# Varying a minibinder against ribosomal RNA large subunit methyltransferase H

The target is ribosomal RNA large subunit methyltransferase H from an Acidobacteriota bacterium.

Target sequence: MKIVLLWVGKTKNSNLLSLLHRYEERIGHFCELLQKEVKAAEEVETDRVVAKEGERLLAKIQPDDYVVALDALGESLTSEELGALIADKKNHSLKNLVFVVGGHWGLSMSVKTRANKLLSLSRMTLSHEMTRLILVEQIYRAFTWIHHIPYHK

Starting binder: RDDDDDELEVLSQLLRRREENAERLFSRMAGASDEERRRIEREYQRDIDAFLRALAEFFEEEQ

This is the structural model for those sequences.
């Protein structure tokens, strides 16, 4: 099984980018990990930006992918619950587990409808770059839970 | 490396603290007036700024 991190645009904050790479490297010891970007849309109207970015994201998703979309109104999972999800998909020979993060204005309804699960990382608003960092940390923590590795200290 | 493990543990604690603060602010939103919501949003923005400063200091100490 591969984990695919799919999001809109490059990470511009250099400290966040450095931390993303370090967590991604750690996750790579447990599971093959791919990071994919789609280009941010430059339209003036927010609805058109969201729709165009949604189309670009959907073009990177295969029909048999299991898709977890990051959405503030989605379900909150504990590290154990996220770990159980990852372990379940790996045990059932899933090819790609795809985590999707929207751009500045969030995800289109078409992406949310395609998603197999909507995941919330915080009930307070997160920027898209903060969402990426928290996501990779939570995936890493889920793997440490799966493999009984100390991480809290 | 052991230093890398220590750095990620510090980051994990910073992220936990950030979410704990966010949850406290979110719990105050229920039934809040518009004025209270604006105060909570300003507090949240200050917490975000403090987190980003703590993150910058983290990289300075490790470089």

All structures and effects here come from comparing predicted complexes, and none has been measured.

## 1. L15V and F59R

Binder L15, in helix 1, rests against target E137, while F59, in helix 2, covers target N15, S18 and L19. Replacing both is predicted to be strongly deleterious. The variant cannot be placed reliably, so its contacts offer no explanation. Valine is shorter than leucine and less suited to a helix, and arginine brings positive charge near target R22; either could hurt.

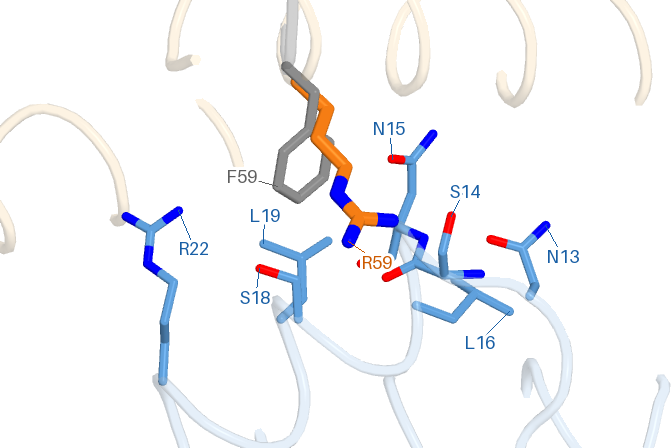
Binder F59R, superposed on the parent's pose near target N15, S18, L19 and R22, with the old side chain gray, the new one orange and target residues blue. These views use one predicted model apiece and draw its polar contacts as dashes; the description keeps to bonds found in a majority of the models.

## 2. L11A and L55D

Binder L11 and L55 converge on target L19 from opposite helices. Predicted binding is greatly reduced, and no dependable binding mode emerges. Probably this hydrophobic cluster cannot bear having one leucine trimmed and the other exchanged for a carboxylate, which is costly to bury.

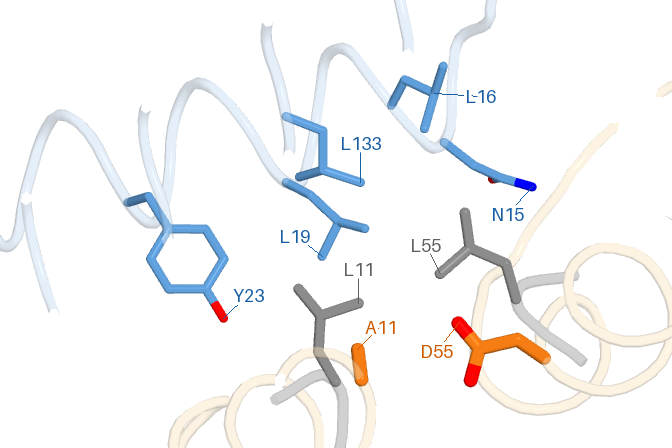
Binder L55D and L11A, superposed on the parent's pose near target L16, L19, Y23 and L133.

## 3. L8P and E23P

In binder helix 1, L8 lies against target Y23 and R26, and E23 forms a salt bridge with target R123. The variant is expected to be a much weaker binder, and its position on the target is uncertain. Proline lacks the amide hydrogen a helix needs, so these replacements likely distort helix 1 as well as removing useful side chains.

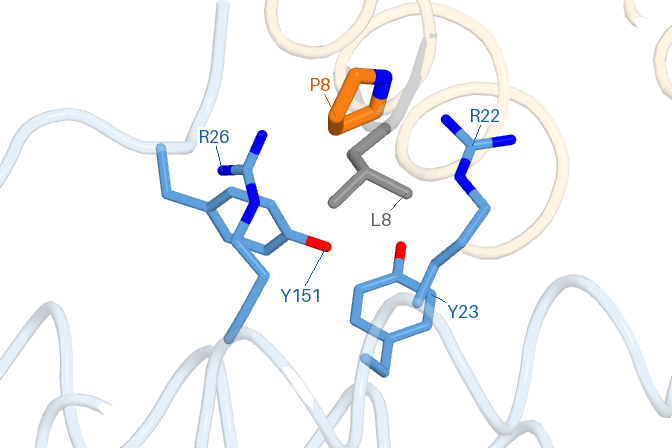
Binder L8P, superposed on the parent's pose near target R22, Y23, R26 and Y151.

## 4. E19K and E23S

These binder glutamates face a target loop, E19 hydrogen-bonding to S122 and E23 pairing with R123. Predicted binding is reduced. Neither K19 nor S23 holds a consistent contact. Removing both acids and adding a lysine plausibly makes this stretch a poorer match for target R123.

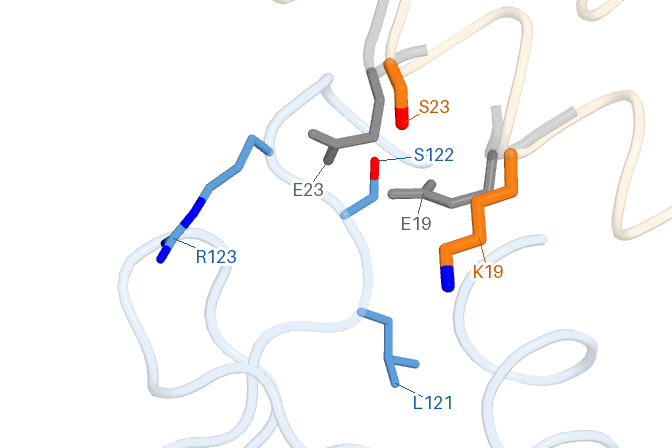
Binder E19K and E23S beside target L121, S122 and R123.

## 5. E9M and F59D

Binder E9 leans on target K153, and F59 lies across target N15, S18 and L19. Together the replacements are predicted to be beneficial, and this variant becomes the parent.

M9 now lies against target Y151, while D59 only grazes target N15 and S18. Methionine offers a flexible nonpolar surface to the tyrosine ring, and aspartate may suit the polar rim of the site. Either could supply the gain, but evidently position 59 can do without an aromatic ring.

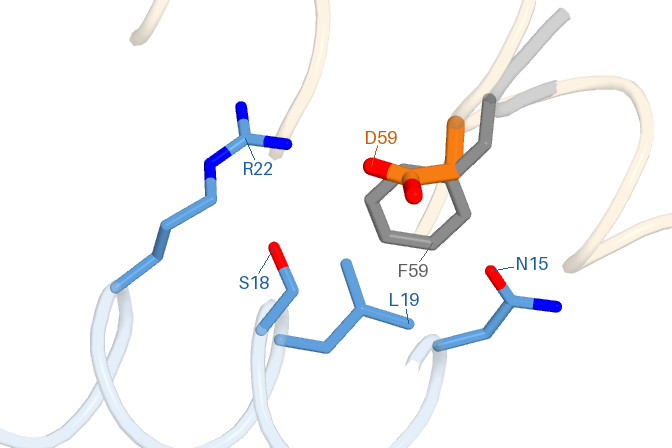
Binder F59D beside target N15, S18, L19 and R22.

## 6. F26I and F58L

Binder F26, in helix 1, covers target R123 and M124, and F58, in helix 2, meets target L19. Exchanging both rings for aliphatic side chains greatly reduces predicted binding.

I26 keeps the same partners, but L58 no longer reliably reaches the target. Binder S12 loses its hydrogen bond to target E137, and binder E19 its packing against target S122. New contacts from binder M9 to target H152 and binder R18 to target I134 do not compensate. The smaller side chains probably fill the interface less well.

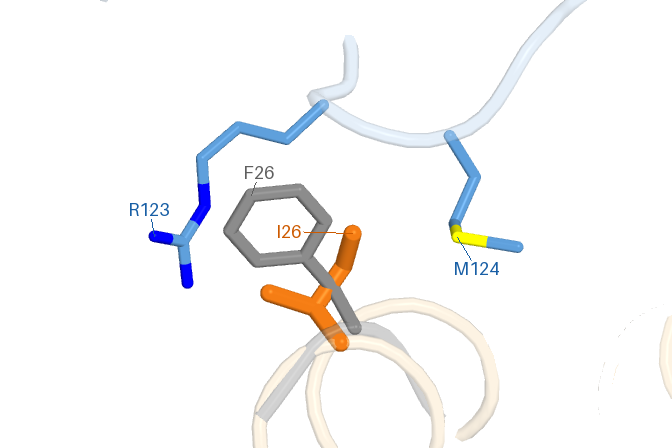
Binder F26I beside target R123 and M124.

## 7. E7I and R16K

Binder E7 makes a salt bridge with target R22; binder R16 touches target K153 and sits near the like charge of target R141. This pair is predicted to be strongly deleterious.

The binder shifts, I7 and K16 merely brush target R22 and K153 respectively, and binder D4 loses its salt bridge to target R26. A likely cause is weaker anchoring at the acidic start of helix 1, while lysine leaves the positive charge at position 16 in place.

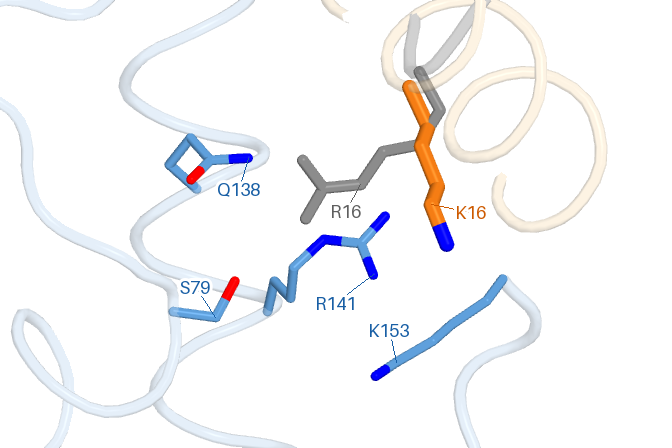
Binder R16K with target S79, Q138, R141 and K153.

## 8. D5E and E61A

Binder D5 pairs with target R26, whereas E61, near the end of helix 2, has no regular partner. Predicted binding is essentially unchanged, and the parent stays.

E5 only skims target R26, A61 remains clear of the target, and binder D59 gains a hydrogen bond to target N15. The D5 salt bridge seems dispensable, perhaps because neighboring acids remain.

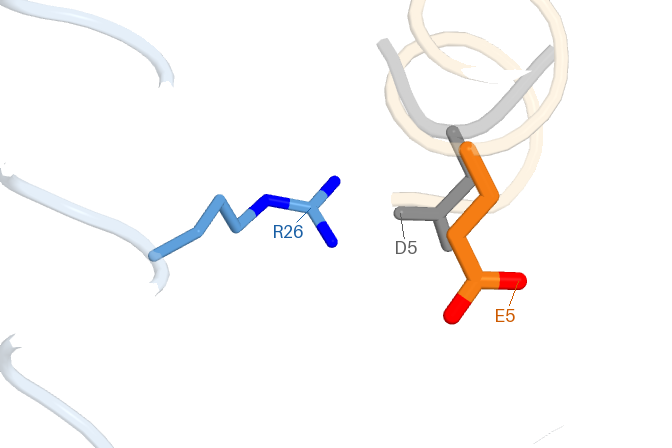
Binder D5E beside target R26.

## 9. F58Y and D59N

Binder F58 contacts target L19, and D59 lightly touches target N15 and S18. The variant is predicted to be neutral and is not kept.

Y58 reaches target L19 and R22, N59 hydrogen-bonds to both the side chain and backbone of target N15, and binder L15 picks up target L133. However, binder D4 loses its salt bridges to target R22 and R26, so gains and losses may cancel. These conservative replacements preserve a ring at 58 and a small polar group at 59.

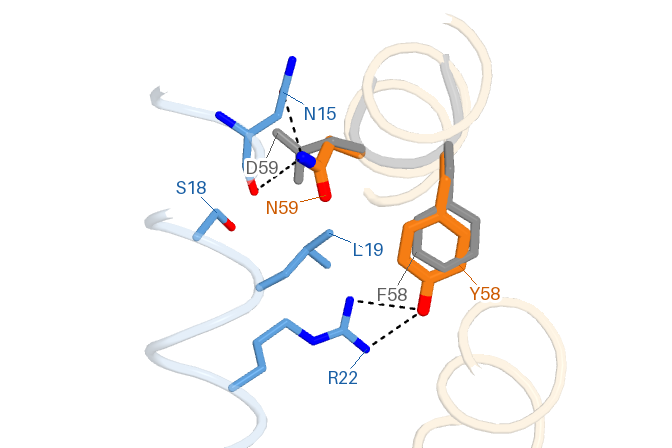
Binder D59N and F58Y beside target N15, S18, L19 and R22.

## 10. Y44R and D59V

Binder Y44, in helix 2, lies against target M124 and T125 and hydrogen-bonds to the T125 backbone. Binder D59 sits loosely by target N15 and S18. A much weaker binder is expected, with no trustworthy placement to inspect. Arginine may be a poor substitute for a ring beside methionine, and valine offers the polar rim no hydrogen bonds while being a poor helix former.

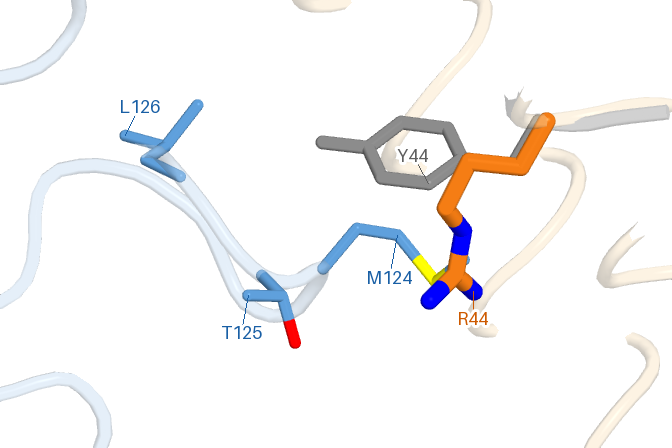
Binder Y44R, superposed on the parent's pose near target M124, T125 and L126.

## 11. L8R and F58H

Binder L8 nestles against target Y23 and R26, and F58 against target L19. Predicted binding falls sharply, and the complex is too uncertain to read contacts from. Arginine at 8 would face target R22 and R26, inviting repulsion, and histidine is a smaller, more polar cover for leucine.

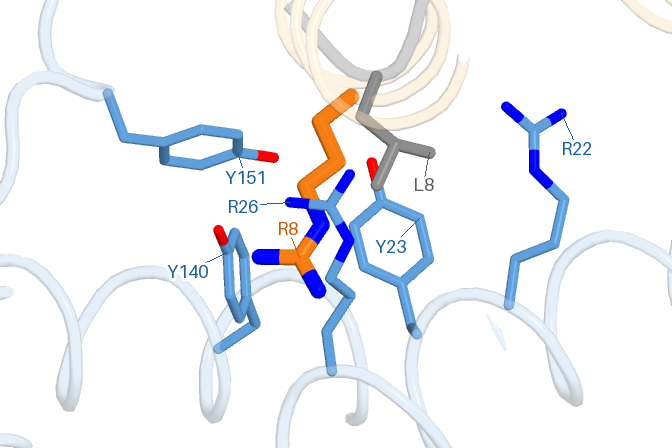
Binder L8R, superposed on the parent's pose near target R22, Y23, R26, Y140 and Y151.

## 12. S12T and E19R

Binder S12 hydrogen-bonds to target E137 and R141 and touches target Y151; binder E19 bonds to target S122. Predicted binding is about the same, so the parent is retained.

T12 hydrogen-bonds to target Y23 and Y151 instead. R19 stretches along target I134 and bonds to target Q138 and the L121 backbone. Binder L15 and F51 gain target L133, while binder L11 loses target Y23. One polar network apparently substitutes for another. Positive charge at 19 can therefore be accommodated, which raises suspicion of E23S in variant 4.

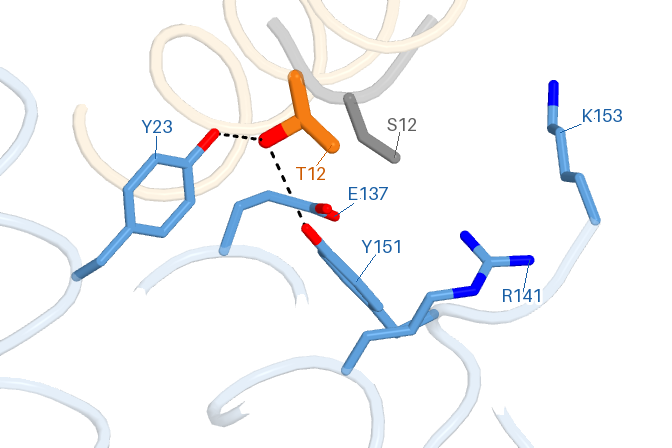
Binder S12T among target Y23, E137, R141, Y151 and K153.

## 13. E19N and E62Y

Binder E19 has its hydrogen bond to target S122, and E62, at the end of helix 2, a salt bridge to target R22. Their replacement is predicted to be neutral, leaving the parent in place.

N19 just reaches target L121, and Y62 engages target R22 through a backbone hydrogen bond. Binder D4 loses its salt bridges, but binder L8, R18 and D59 gain contacts with target Y140, I134 and N15, respectively. Neither glutamate appears essential.

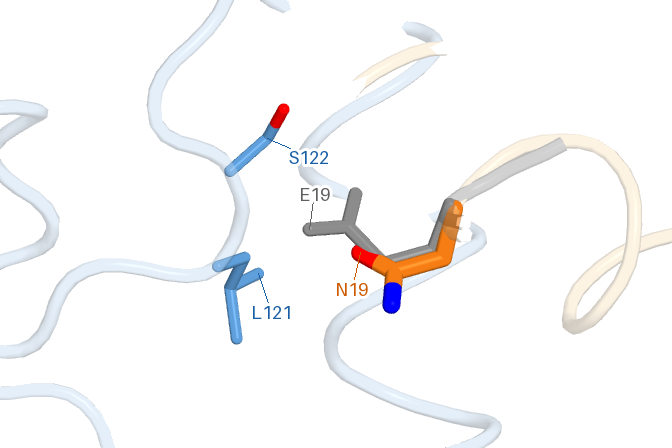
Binder E19N beside target L121 and S122.

## 14. E19L and E23W

Here the binder glutamates contacting target S122 and R123 both become hydrophobic. The predicted effect is strongly deleterious.

L19 settles against target I134 and W23 against target R123, and binder L8, S12 and L15 add contacts too, so the contacts explain little of the drop. Nonpolar packing may fail to repay the lost polar interactions, particularly the E23 salt bridge.

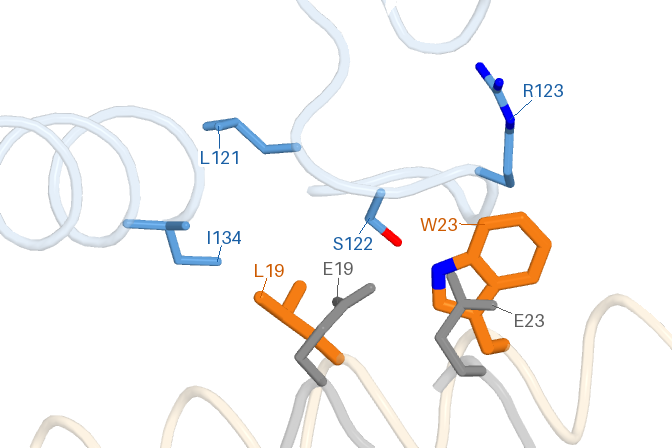
Binder E19L and E23W with target L121, S122, R123 and I134.

## 15. L8Y and E19D

Binder L8 sits against target Y23 and R26, and E19 against target S122. This variant is expected to bind far more weakly.

It docks differently: Y8 moves to target N15, L19 and R22, while D19 hydrogen-bonds to target Y23 and pairs with target R26 and R141. Tyrosine may be too bulky for the leucine's niche. The new salt bridges belong to a less favorable arrangement overall.

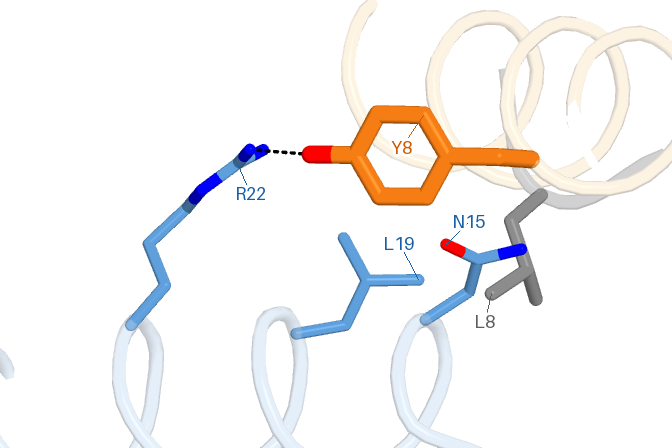
Binder L8Y near target N15, L19 and R22, with the old binder superposed on the new pose.

## 16. E19I and F26Y

Binder E19 hydrogen-bonds to target S122, and F26 covers target R123 and M124. Predicted binding is reduced.

Y26 keeps the phenylalanine's partners, I19 touches target I134, and binder L8, M9 and S12 gain contacts, none of which accounts for the decline. As in variant 14, an aliphatic residue at 19 accompanies a loss, hinting that the position prefers polarity, although the added hydroxyl at 26 could also be responsible.

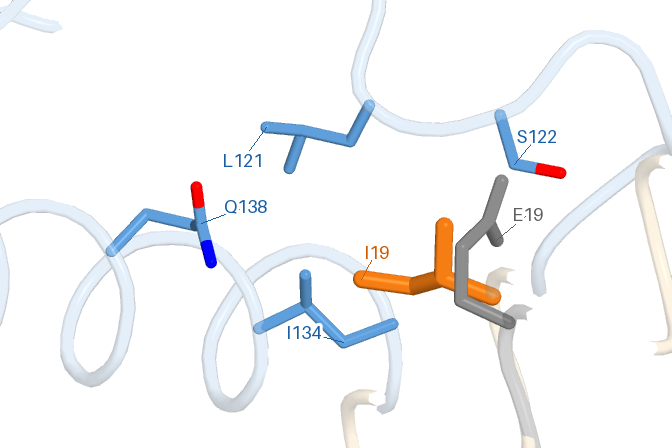
Binder E19I with target L121, S122, I134 and Q138.

## 17. R18F and E62T

Binder R18, in helix 1, makes only glancing contact with target S122, L126, M130 and I134, while E62 pairs with target R22. Predicted binding is greatly improved, and the variant becomes the parent.

F18 lies against target L126 and M130, and T62 hydrogen-bonds to target R22. Binder L15 gains target I134 and binder I48 gains target M130, though binder E19 leaves target S122 and approaches the like charge of target E137. The likeliest explanation is that a hydrophobic patch now meets a nonpolar ring instead of a charged group, but T62 may contribute.

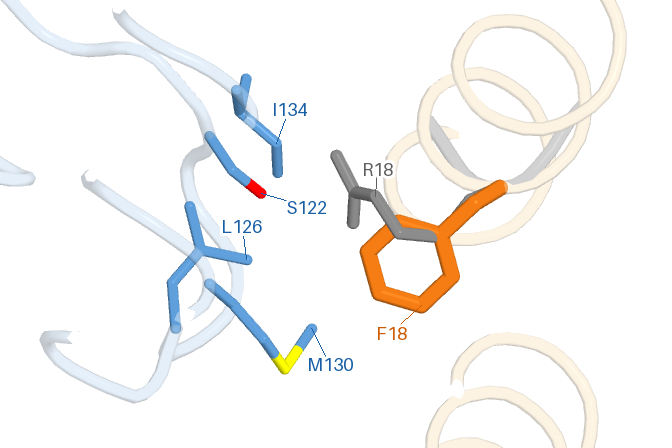
Binder R18F among target S122, L126, M130 and I134.

## 18. S12G and Y44F

Binder S12 hydrogen-bonds to target R141 and touches target Y151. Binder Y44 contacts target M124 and T125, bonding to the latter's backbone. Removing both hydroxyls is predicted to be neutral, and the parent stands.

G12 makes only faint contacts, and F44 keeps target M124 but loses T125. Binder R16 gains target H152, and binder F18 gains target I134. The hydrogen bonds appear expendable, and the ring at 44 probably matters more than its hydroxyl.

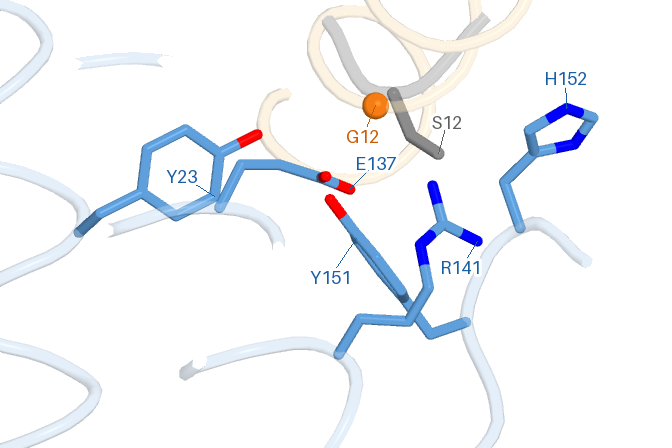
Binder S12G among target Y23, E137, R141, Y151 and H152.

## What this target wants from a binder

The best design is variant 17, which carries E9M, R18F, F59D and E62T. It has a confidently modelled interface and is expected to be a much stronger binder than the starting design.

Final binder: RDDDDDELMVLSQLLRRFEENAERLFSRMAGASDEERRRIEREYQRDIDAFLRALAEFDEETQ

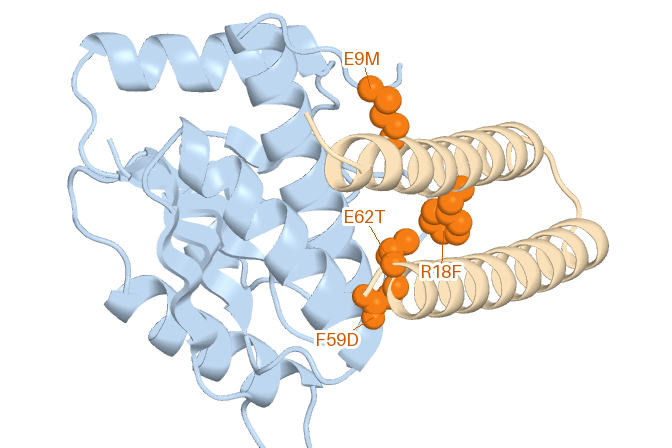
The final complex, with the target pale blue, the binder pale orange and side chains that differ from the start shown as orange spheres.

Because the replacements came in pairs, preferences at single positions are inferences. Above all, the predictions favor hydrophobic coverage of the site. Binder F18, I48, F51 and L52 surround target M130, with L15 against nearby target I134. Binder L11, L55 and F58 enclose target L19, and binder F26 and Y44 cover target M124. Leucine suits binder position 8 beside target Y23, methionine suits 9 beside target Y151, and aromatic rings suit 18, 26, 44 and 58.

Around the edge, the predictions favor acids near target R22 and R26, supplied by binder D4, D5 and E7, and aspartate or asparagine at binder position 59 beside target N15. Binder position 12 accepts several small residues and 62 varied polar ones, while 19 tolerates glutamate, asparagine or arginine. Binder E23 is prudent to keep, since every variant replacing it fares worse, although its salt bridge is not among the final contacts.

The predictions argue against helix prolines, shrinking or charging the residues around target L19, arginine or tyrosine at binder position 8, and aliphatic residues at binder position 19. Extra contacts alone are a poor guide, as several variants gain them while predicted binding falls.